Q: The target is prefoldin subunit 5 from a fungus of uncertain classification: MSQPQTVNLADLDLPSLQQVKQQLDEELSHLTQSYGKLKGAQARFADCAESVESIKGEKAEDKTILVPLTSSLYVPGKLSDVEKVIVDVGTGYFIEKSLTDATKFYTDKENFVKQNLDKLQETINGKQSSLRAIINVMQDRIQQQQQQQQQSAKK

The starting binder is a nanobody: EVQLVESGGGLVQPGGSLTLSCAASGFTSSIIKYAWYRQAPGKKRELVAGIFRNGNTEYADSVKGRFTISRDNAKNSVYLQMNSLRAEDTAVYYCAALVLGPDPNLLVRYWGQGTLVTVSS

This is the structural model for those sequences.
Amino acid sequence: MSQPQTVNLADLDLPSLQQVKQQLDEELSHLTQSYGKLKGAQARFADCAESVESIKGEKAEDKTILVPLTSSLYVPGKLSDVEKVIVDVGTGYFIEKSLTDATKFYTDKENFVKQNLDKLQETINGKQSSLRAIINVMQDRIQQQQQQQQQSAKK
Amino acid sequence: EVQLVESGGGLVQPGGSLTLSCAASGFTSSIIKYAWYRQAPGKKRELVAGIFRNGNTEYADSVKGRFTISRDNAKNSVYLQMNSLRAEDTAVYYCAALVLGPDPNLLVRYWGQGTLVTVSS
Repeated sequence: MSQPQTVNLADLDLPSLQQVKQQLDEELSHLTQSYGKLKGAQARFADCAESVESIKGEKAEDKTILVPLTSSLYVPGKLSDVEKVIVDVGTGYFIEKSLTDATKFYTDKENFVKQNLDKLQETINGKQSSLRAIINVMQDRIQQQQQQQQQSAKK
Repeated sequence: EVQLVESGGGLVQPGGSLTLSCAASGFTSSIIKYAWYRQAPGKKRELVAGIFRNGNTEYADSVKGRFTISRDNAKNSVYLQMNSLRAEDTAVYYCAALVLGPDPNLLVRYWGQGTLVTVSS
């Protein structure tokens, strides 16, 4: 037999169903954690894009801003060049970009993360459906065993 | 492409030992269970041993205490250590993998091509 075989969940015994369920629970927990981390990254890129866009829509020259020296000490400052920003592109490497290019950079990053989130959600949905199917089979099996015990007790 | 490749079969004397290996590749879904089955000439294929991802195992009564199944999830491999071999252990041994199917109510079992084990004087 070299061809794949279909195996019905109802044909597994309860101990085997429990082991399949345990594996799905563990996989869903890891996938949900990964989803949360990616969702946080998406939000950070969106916030960066929004911050760059806010500079475009305001008279940012001469506006006083607070520049942090530490987490609890600030000094006043002014923006002197509102046409460009310096972007951290990772690993300590910084690049000067126009406001338009910076907006595109962060929007592209957000969209890339969104594509990965969508794929991850599809995987999570599929495994949740399998988990529901396994639980239903387990419940049916337990109900059948309870009916058999009740009939035996009436004898 | 899904593939299970067995190795390690051969000729061995009664009381001897062999280690079978199976390498899995091309699976896009997590493998729930690896198993070894065997089929002697003229007989139905029977379960020999199985192992779930969490390490829980099952064995046919005829091989308990003599055979040990193990898996290496990092290498996507499963092994069968066969000790105290008997003539009745002669068969083609097949690796199998059980995965979730596209239908949420179904699983799919994939098979390798088999490796021959002959126990003879």

How does it sit, numbering each chain sequentially rather than by an antibody scheme?

A: Every structure and binding effect described here is computed, and none is measured. The binder's CDR3 runs along the target's N-terminal strand, with Asn105, Leu107 and Arg109 making backbone hydrogen bonds to target Leu9, Val7 and Gln5, respectively. Binder Leu100 and Pro104 reach the target's helices at Leu24, Ser129 and Ser130. CDR1 and CDR2 cover the helical stretch from target Ser16 to Glu27. Each mutant is compared with the parent, meaning the best design so far.

Q: What does the replacement L106I do in the binder's CDR3?

A: Leu106 rests against target Thr6 and Asn8. With isoleucine, predicted binding is essentially unchanged, so the parent stays. Ile106 keeps both partners, suggesting that either shape fits beside the strand. Elsewhere, binder Leu107 gains target Leu12, while contacts with target Gln19 and Gln23 are lost.

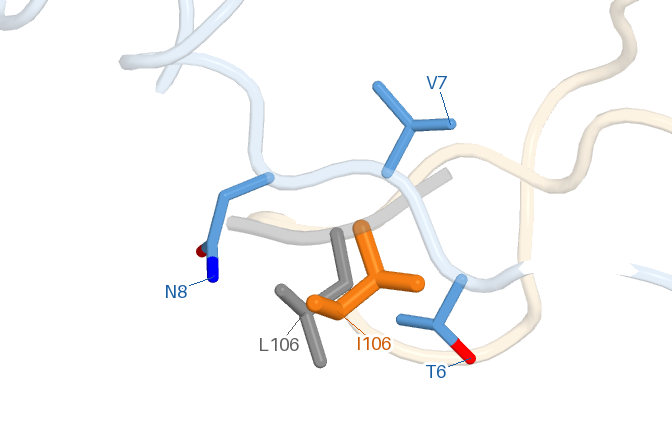
L106I beside target Thr6, Val7 and Asn8, with the old side chain gray, the new one orange and target residues blue. In every panel, a dashed line is a polar contact in that particular model; a bond that most other predictions lack is treated as absent in the text.

Q: What about L98W, in the same loop?

A: Binder Leu98 lies against Val7 in the target's strand. Tryptophan is disfavored by the calculation. The mutant cannot be placed on the target with confidence, so there are no reliable contacts to explain the result.

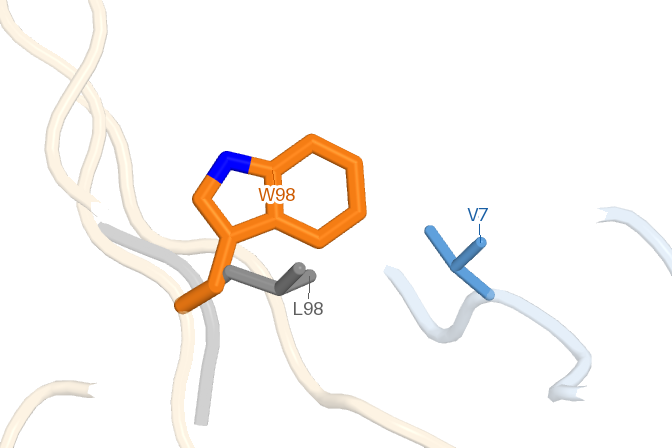
L98W with target Val7.

Q: And L98R?

A: This puts a positive charge where leucine meets target Val7. The mutant is about level with the parent by the score and is not kept. Arg98 only grazes target Leu12, which suggests that the leucine's contact with Val7 is dispensable.

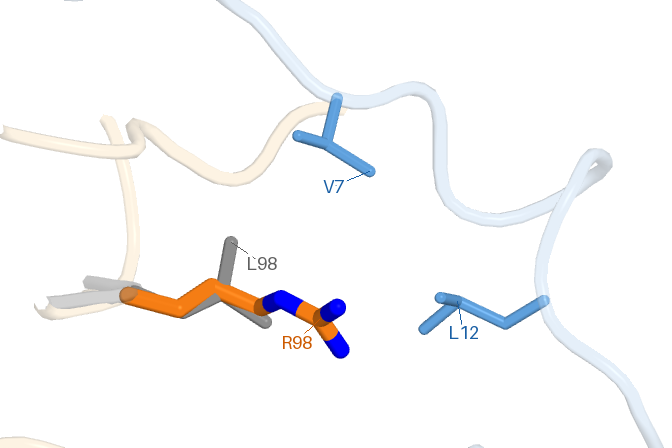
L98R with target Val7 and Leu12.

Q: How does L98F fare?

A: An aromatic ring replaces the leucine next to target Val7, and the modelled interface deteriorates. Phe98 makes only glancing contact with that valine. Taken with tryptophan, this suggests that rigid rings fit poorly where a flexible arginine can be accommodated.

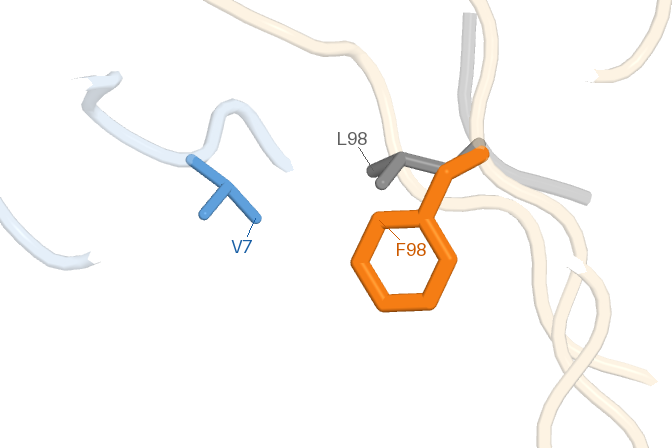
L98F with target Val7.

Q: What happens with N105G?

A: Binder Asn105 bonds through its backbone to target Leu9. Removing the side chain leaves predicted binding about the same, and the parent stands. Gly105 keeps the backbone bond, so the asparagine side chain probably contributes little.

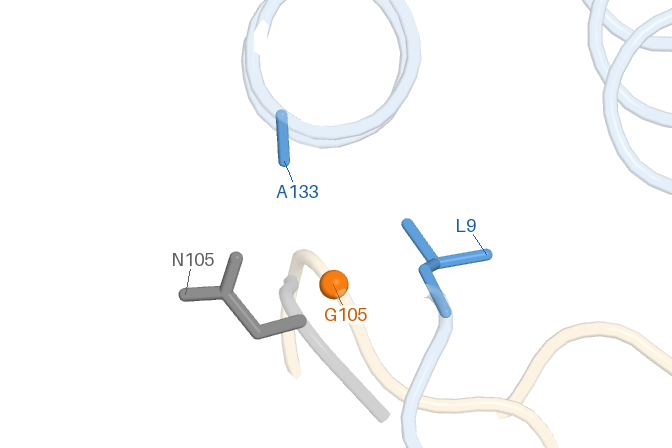
N105G with target Leu9 and Ala133.

Q: And L98D?

A: A short, acidic side chain replaces the leucine touching target Val7. The calculation has no real preference, so leucine stays. Asp98 finds no lasting partner on the target, while binder Asn56 gains a hydrogen bond to target Gln19. Again, hydrophobic contact at position 98 appears optional.

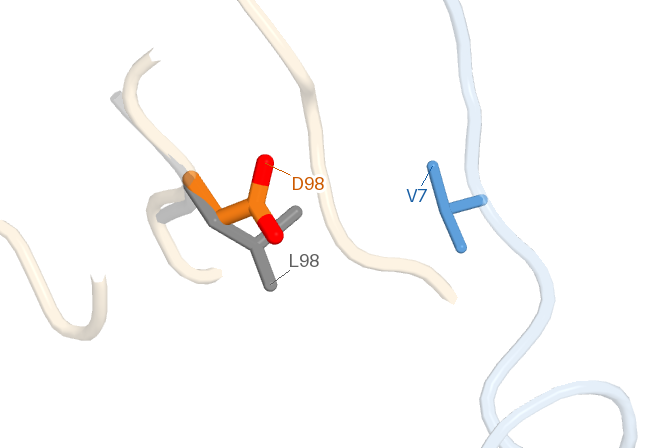
L98D with target Val7.

Q: What does N105Y do?

A: It puts a large aromatic side chain where Asn105 offers only its backbone bond to target Leu9. The modelled interface improves, and this mutant becomes the parent. Tyr105 keeps that bond, lies against target Ala133 and Val137, and hydrogen-bonds to target Asn136. The likely benefit is that one residue now holds both strand and helix, covering small nonpolar side chains while pairing with a polar one.

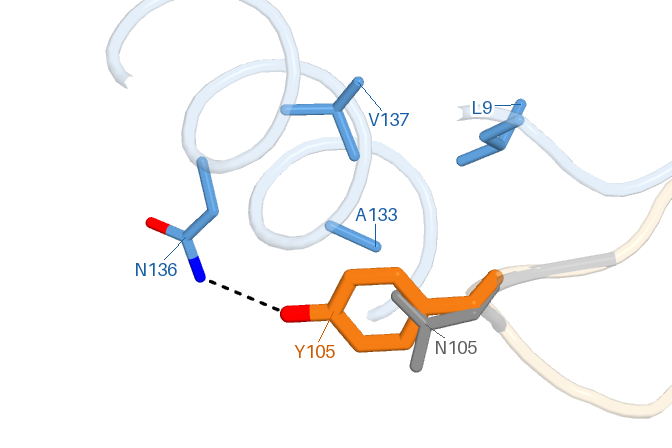
N105Y with target Leu9, Ala133, Asn136 and Val137.

Q: What about S30T in CDR1?

A: In this parent, binder Ser30 just brushes target Gln23 and Glu27. Threonine reduces predicted binding. Thr30 settles against Gln23, but binder Arg53 loses that residue, and Tyr105 loses its bonds to target Leu9 and Asn136. Binder Asn54 gains contact with target Gln19, while binder Glu58 nears the like-charged target Asp13. The added methyl may disturb how the binder sits well beyond CDR1.

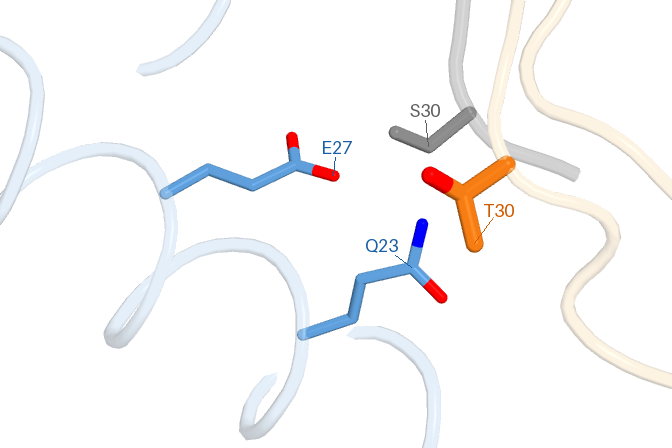
S30T with target Gln23 and Glu27.

Q: And S30K?

A: Lysine brings a positive charge to the serine's place near target Gln23 and Glu27. The mutant is inferior by the score. Lys30 hardly reaches Glu27 and forms no salt bridge, and binder Trp111 loses its hydrogen bond to target Gln5. As with threonine, a side chain larger than serine seems to suit this spot poorly.

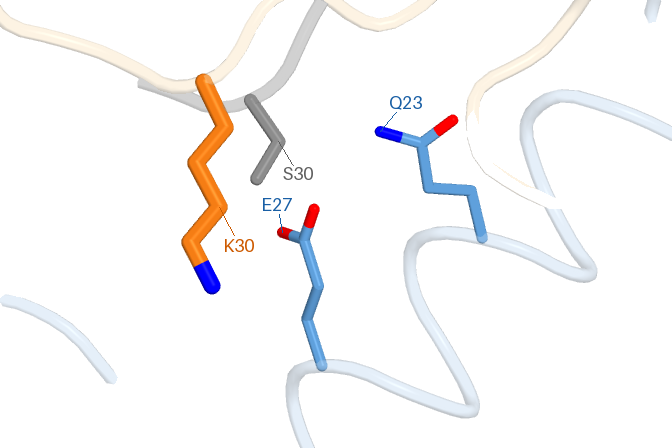
S30K with target Gln23 and Glu27.

Q: What comes of Y105F?

A: This removes the hydroxyl from binder Tyr105, whose side chain meets target Ala133, Asn136 and Val137. Predicted binding is sharply reduced. Phe105 retains Ala133 and the backbone bond to target Leu9, but loses Asn136 and Val137. Binder Pro104 gains target Ser130, and binder Glu58 approaches target Asp13. The hydroxyl probably both supplies a hydrogen bond and holds the ring in place on the helix.

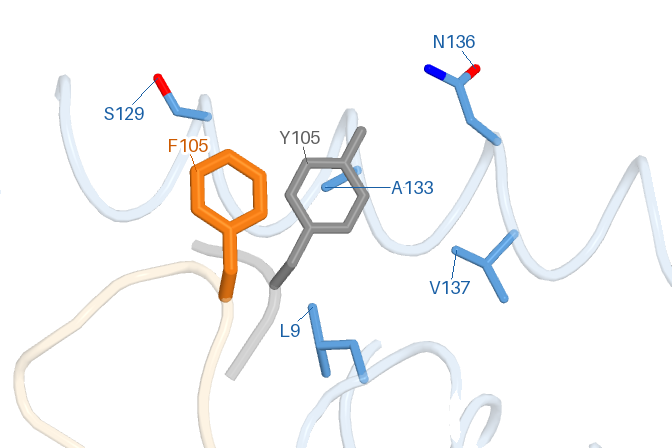
Y105F with target Leu9, Ser129, Ala133, Asn136 and Val137.

Q: How does N54S in CDR2 fare?

A: Binder Asn54 hydrogen-bonds to target Gln19. Serine is favored by the calculation and joins Tyr105 in the new parent. Ser54 bonds to the same glutamine, so the contacts do not explain the gain. A shorter side chain may simply make that bond more comfortably.

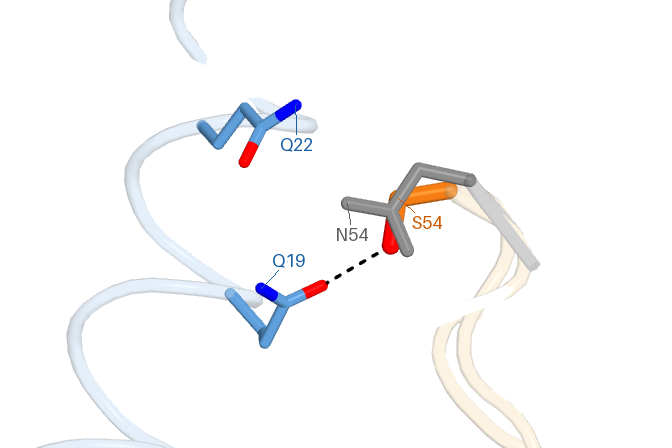
N54S with target Gln19 and Gln22.

Q: And nearby N56V?

A: Binder Asn56 leans on target Gln19. With valine, the modelled interface is neither better nor worse, and asparagine stays. Val56 makes the same contact, which apparently does not need a polar side chain.

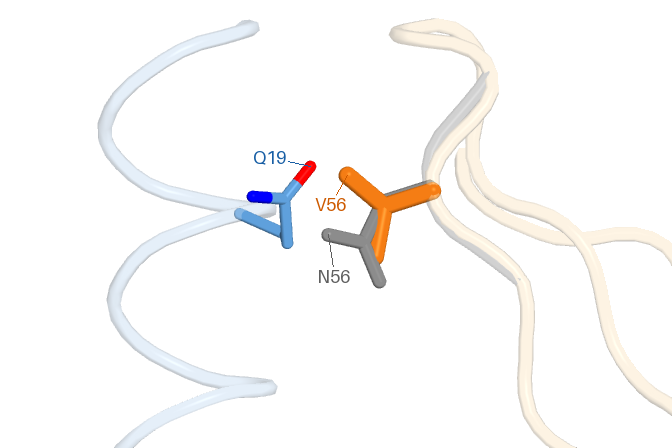
N56V with target Gln19.

Q: What does F52W do?

A: Binder Phe52 covers target Ser16 and Gln19. Enlarging the ring leaves predicted binding about unchanged, so it is not carried forward. Trp52 keeps both contacts and adds target Val20, while binder Ile32 and Arg45 pick up target Gln23 and Met1. However, binder Leu107 and Trp111 let go of target Leu12 and Ser2, so gains and losses may cancel.

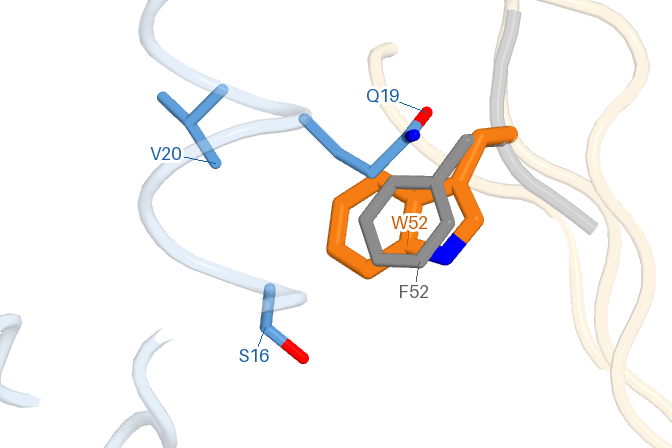
F52W with target Ser16, Gln19 and Val20.

Q: What about P104I in CDR3?

A: Binder Pro104 sits against target Ser129. With isoleucine, the modelled interface deteriorates markedly. Ile104 touches target Ser129 and Ser130, and binder Arg53 gains a salt bridge to target Glu26. But binder Leu100 loses Ser130, and Tyr105 loses target Asn136 and Val137. Proline's constrained backbone probably shapes the loop so that these neighbors meet the helix.

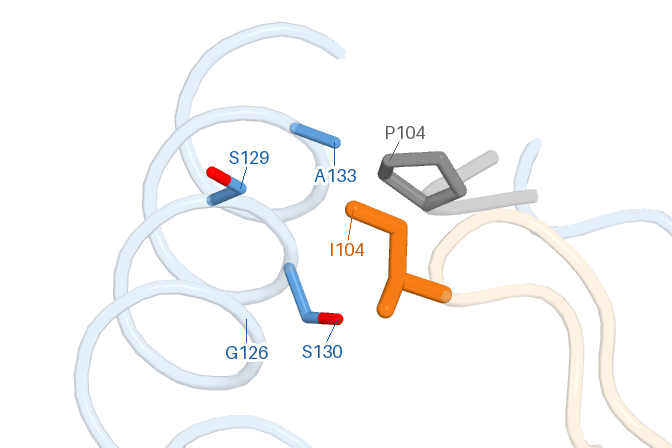
P104I with target Gly126, Ser129, Ser130 and Ala133.

Q: And P104S?

A: A small polar residue replaces the proline on target Ser129. The calculation strongly disfavors it. Ser104 has no stable target contact, and the binder shifts. Its Ser30 and Tyr105 lose their bonds to target Glu27 and Leu9, its Leu100 leaves target Ser130, and its Glu58 nears target Asp13. New contacts with target Gln23 and Pro4 do not compensate. Since both a bulky and a small replacement do badly, the loss of proline's rigidity is the likely common cause.

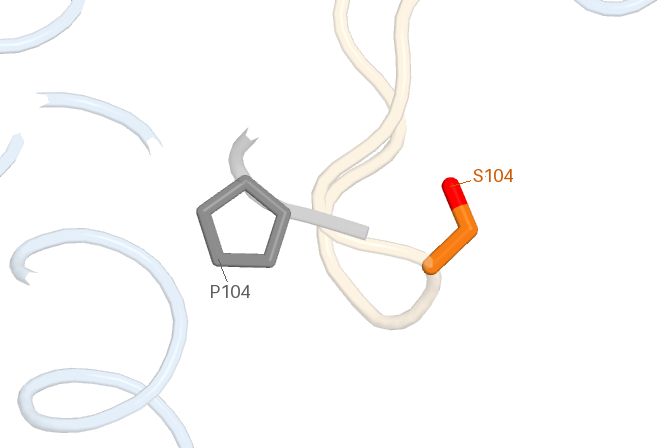
P104S, with the old binder superimposed on the new pose.

Q: What happens with V108D?

A: Binder Val108 only skims target Pro4 and Gln5. The mutant is comparable to the parent by the score and is not adopted. Asp108 rests more fully on Pro4, while binder Trp111 loses target Ser2. This side chain may be exposed enough to tolerate a charge.

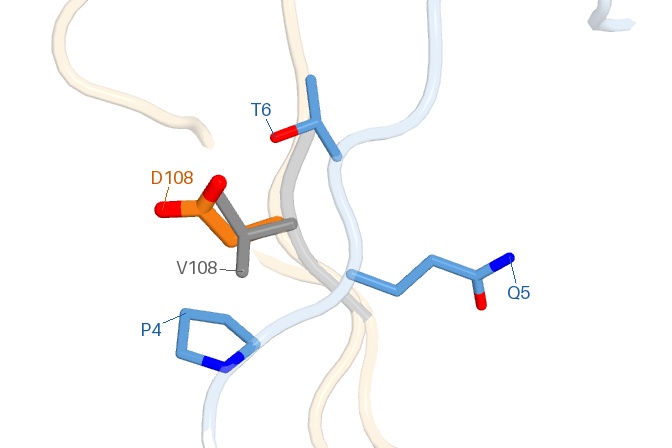
V108D with target Pro4, Gln5 and Thr6.

Q: Which design is best overall?

A: The one carrying N54S and N105Y: EVQLVESGGGLVQPGGSLTLSCAASGFTSSIIKYAWYRQAPGKKRELVAGIFRSGNTEYADSVKGRFTISRDNAKNSVYLQMNSLRAEDTAVYYCAALVLGPDPYLLVRYWGQGTLVTVSS

It is far superior to the starting design by the score, though its interface is predicted with only moderate confidence.

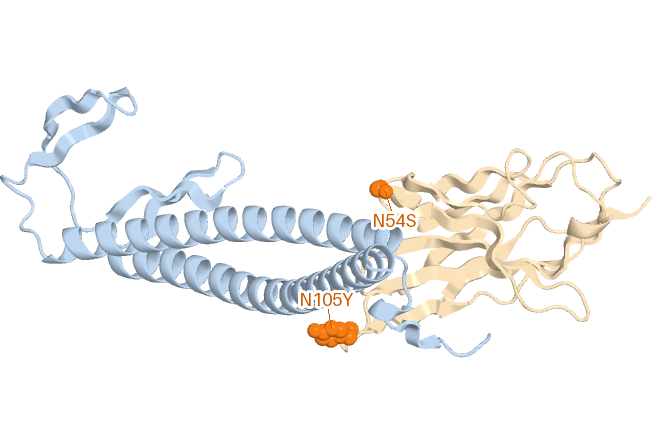
The whole final complex, with the target pale blue, the binder pale orange, and binder Ser54 and Tyr105 side chains as orange spheres.

Q: What does this target want from a binder?

A: The predictions favor a CDR3 that pairs with the target's strand through the backbone at binder positions 105, 107 and 109 while also holding the helices. The clearest preferences are tyrosine at 105, with its ring on target Ala133 and Val137 and its hydroxyl available to target Asn136, and proline at 104, probably to shape the loop. Small polar serines are favored at binder positions 54 and 30, facing target Gln19 and Glu27.

There is more freedom elsewhere on the binder: the calculation tolerates tryptophan at 52, valine at 56, isoleucine at 106, aspartate at 108 and either charge at 98, all without gain. The predictions argue against aromatic rings at 98, threonine or lysine at 30 and, above all, giving up Pro104 or the Tyr105 hydroxyl.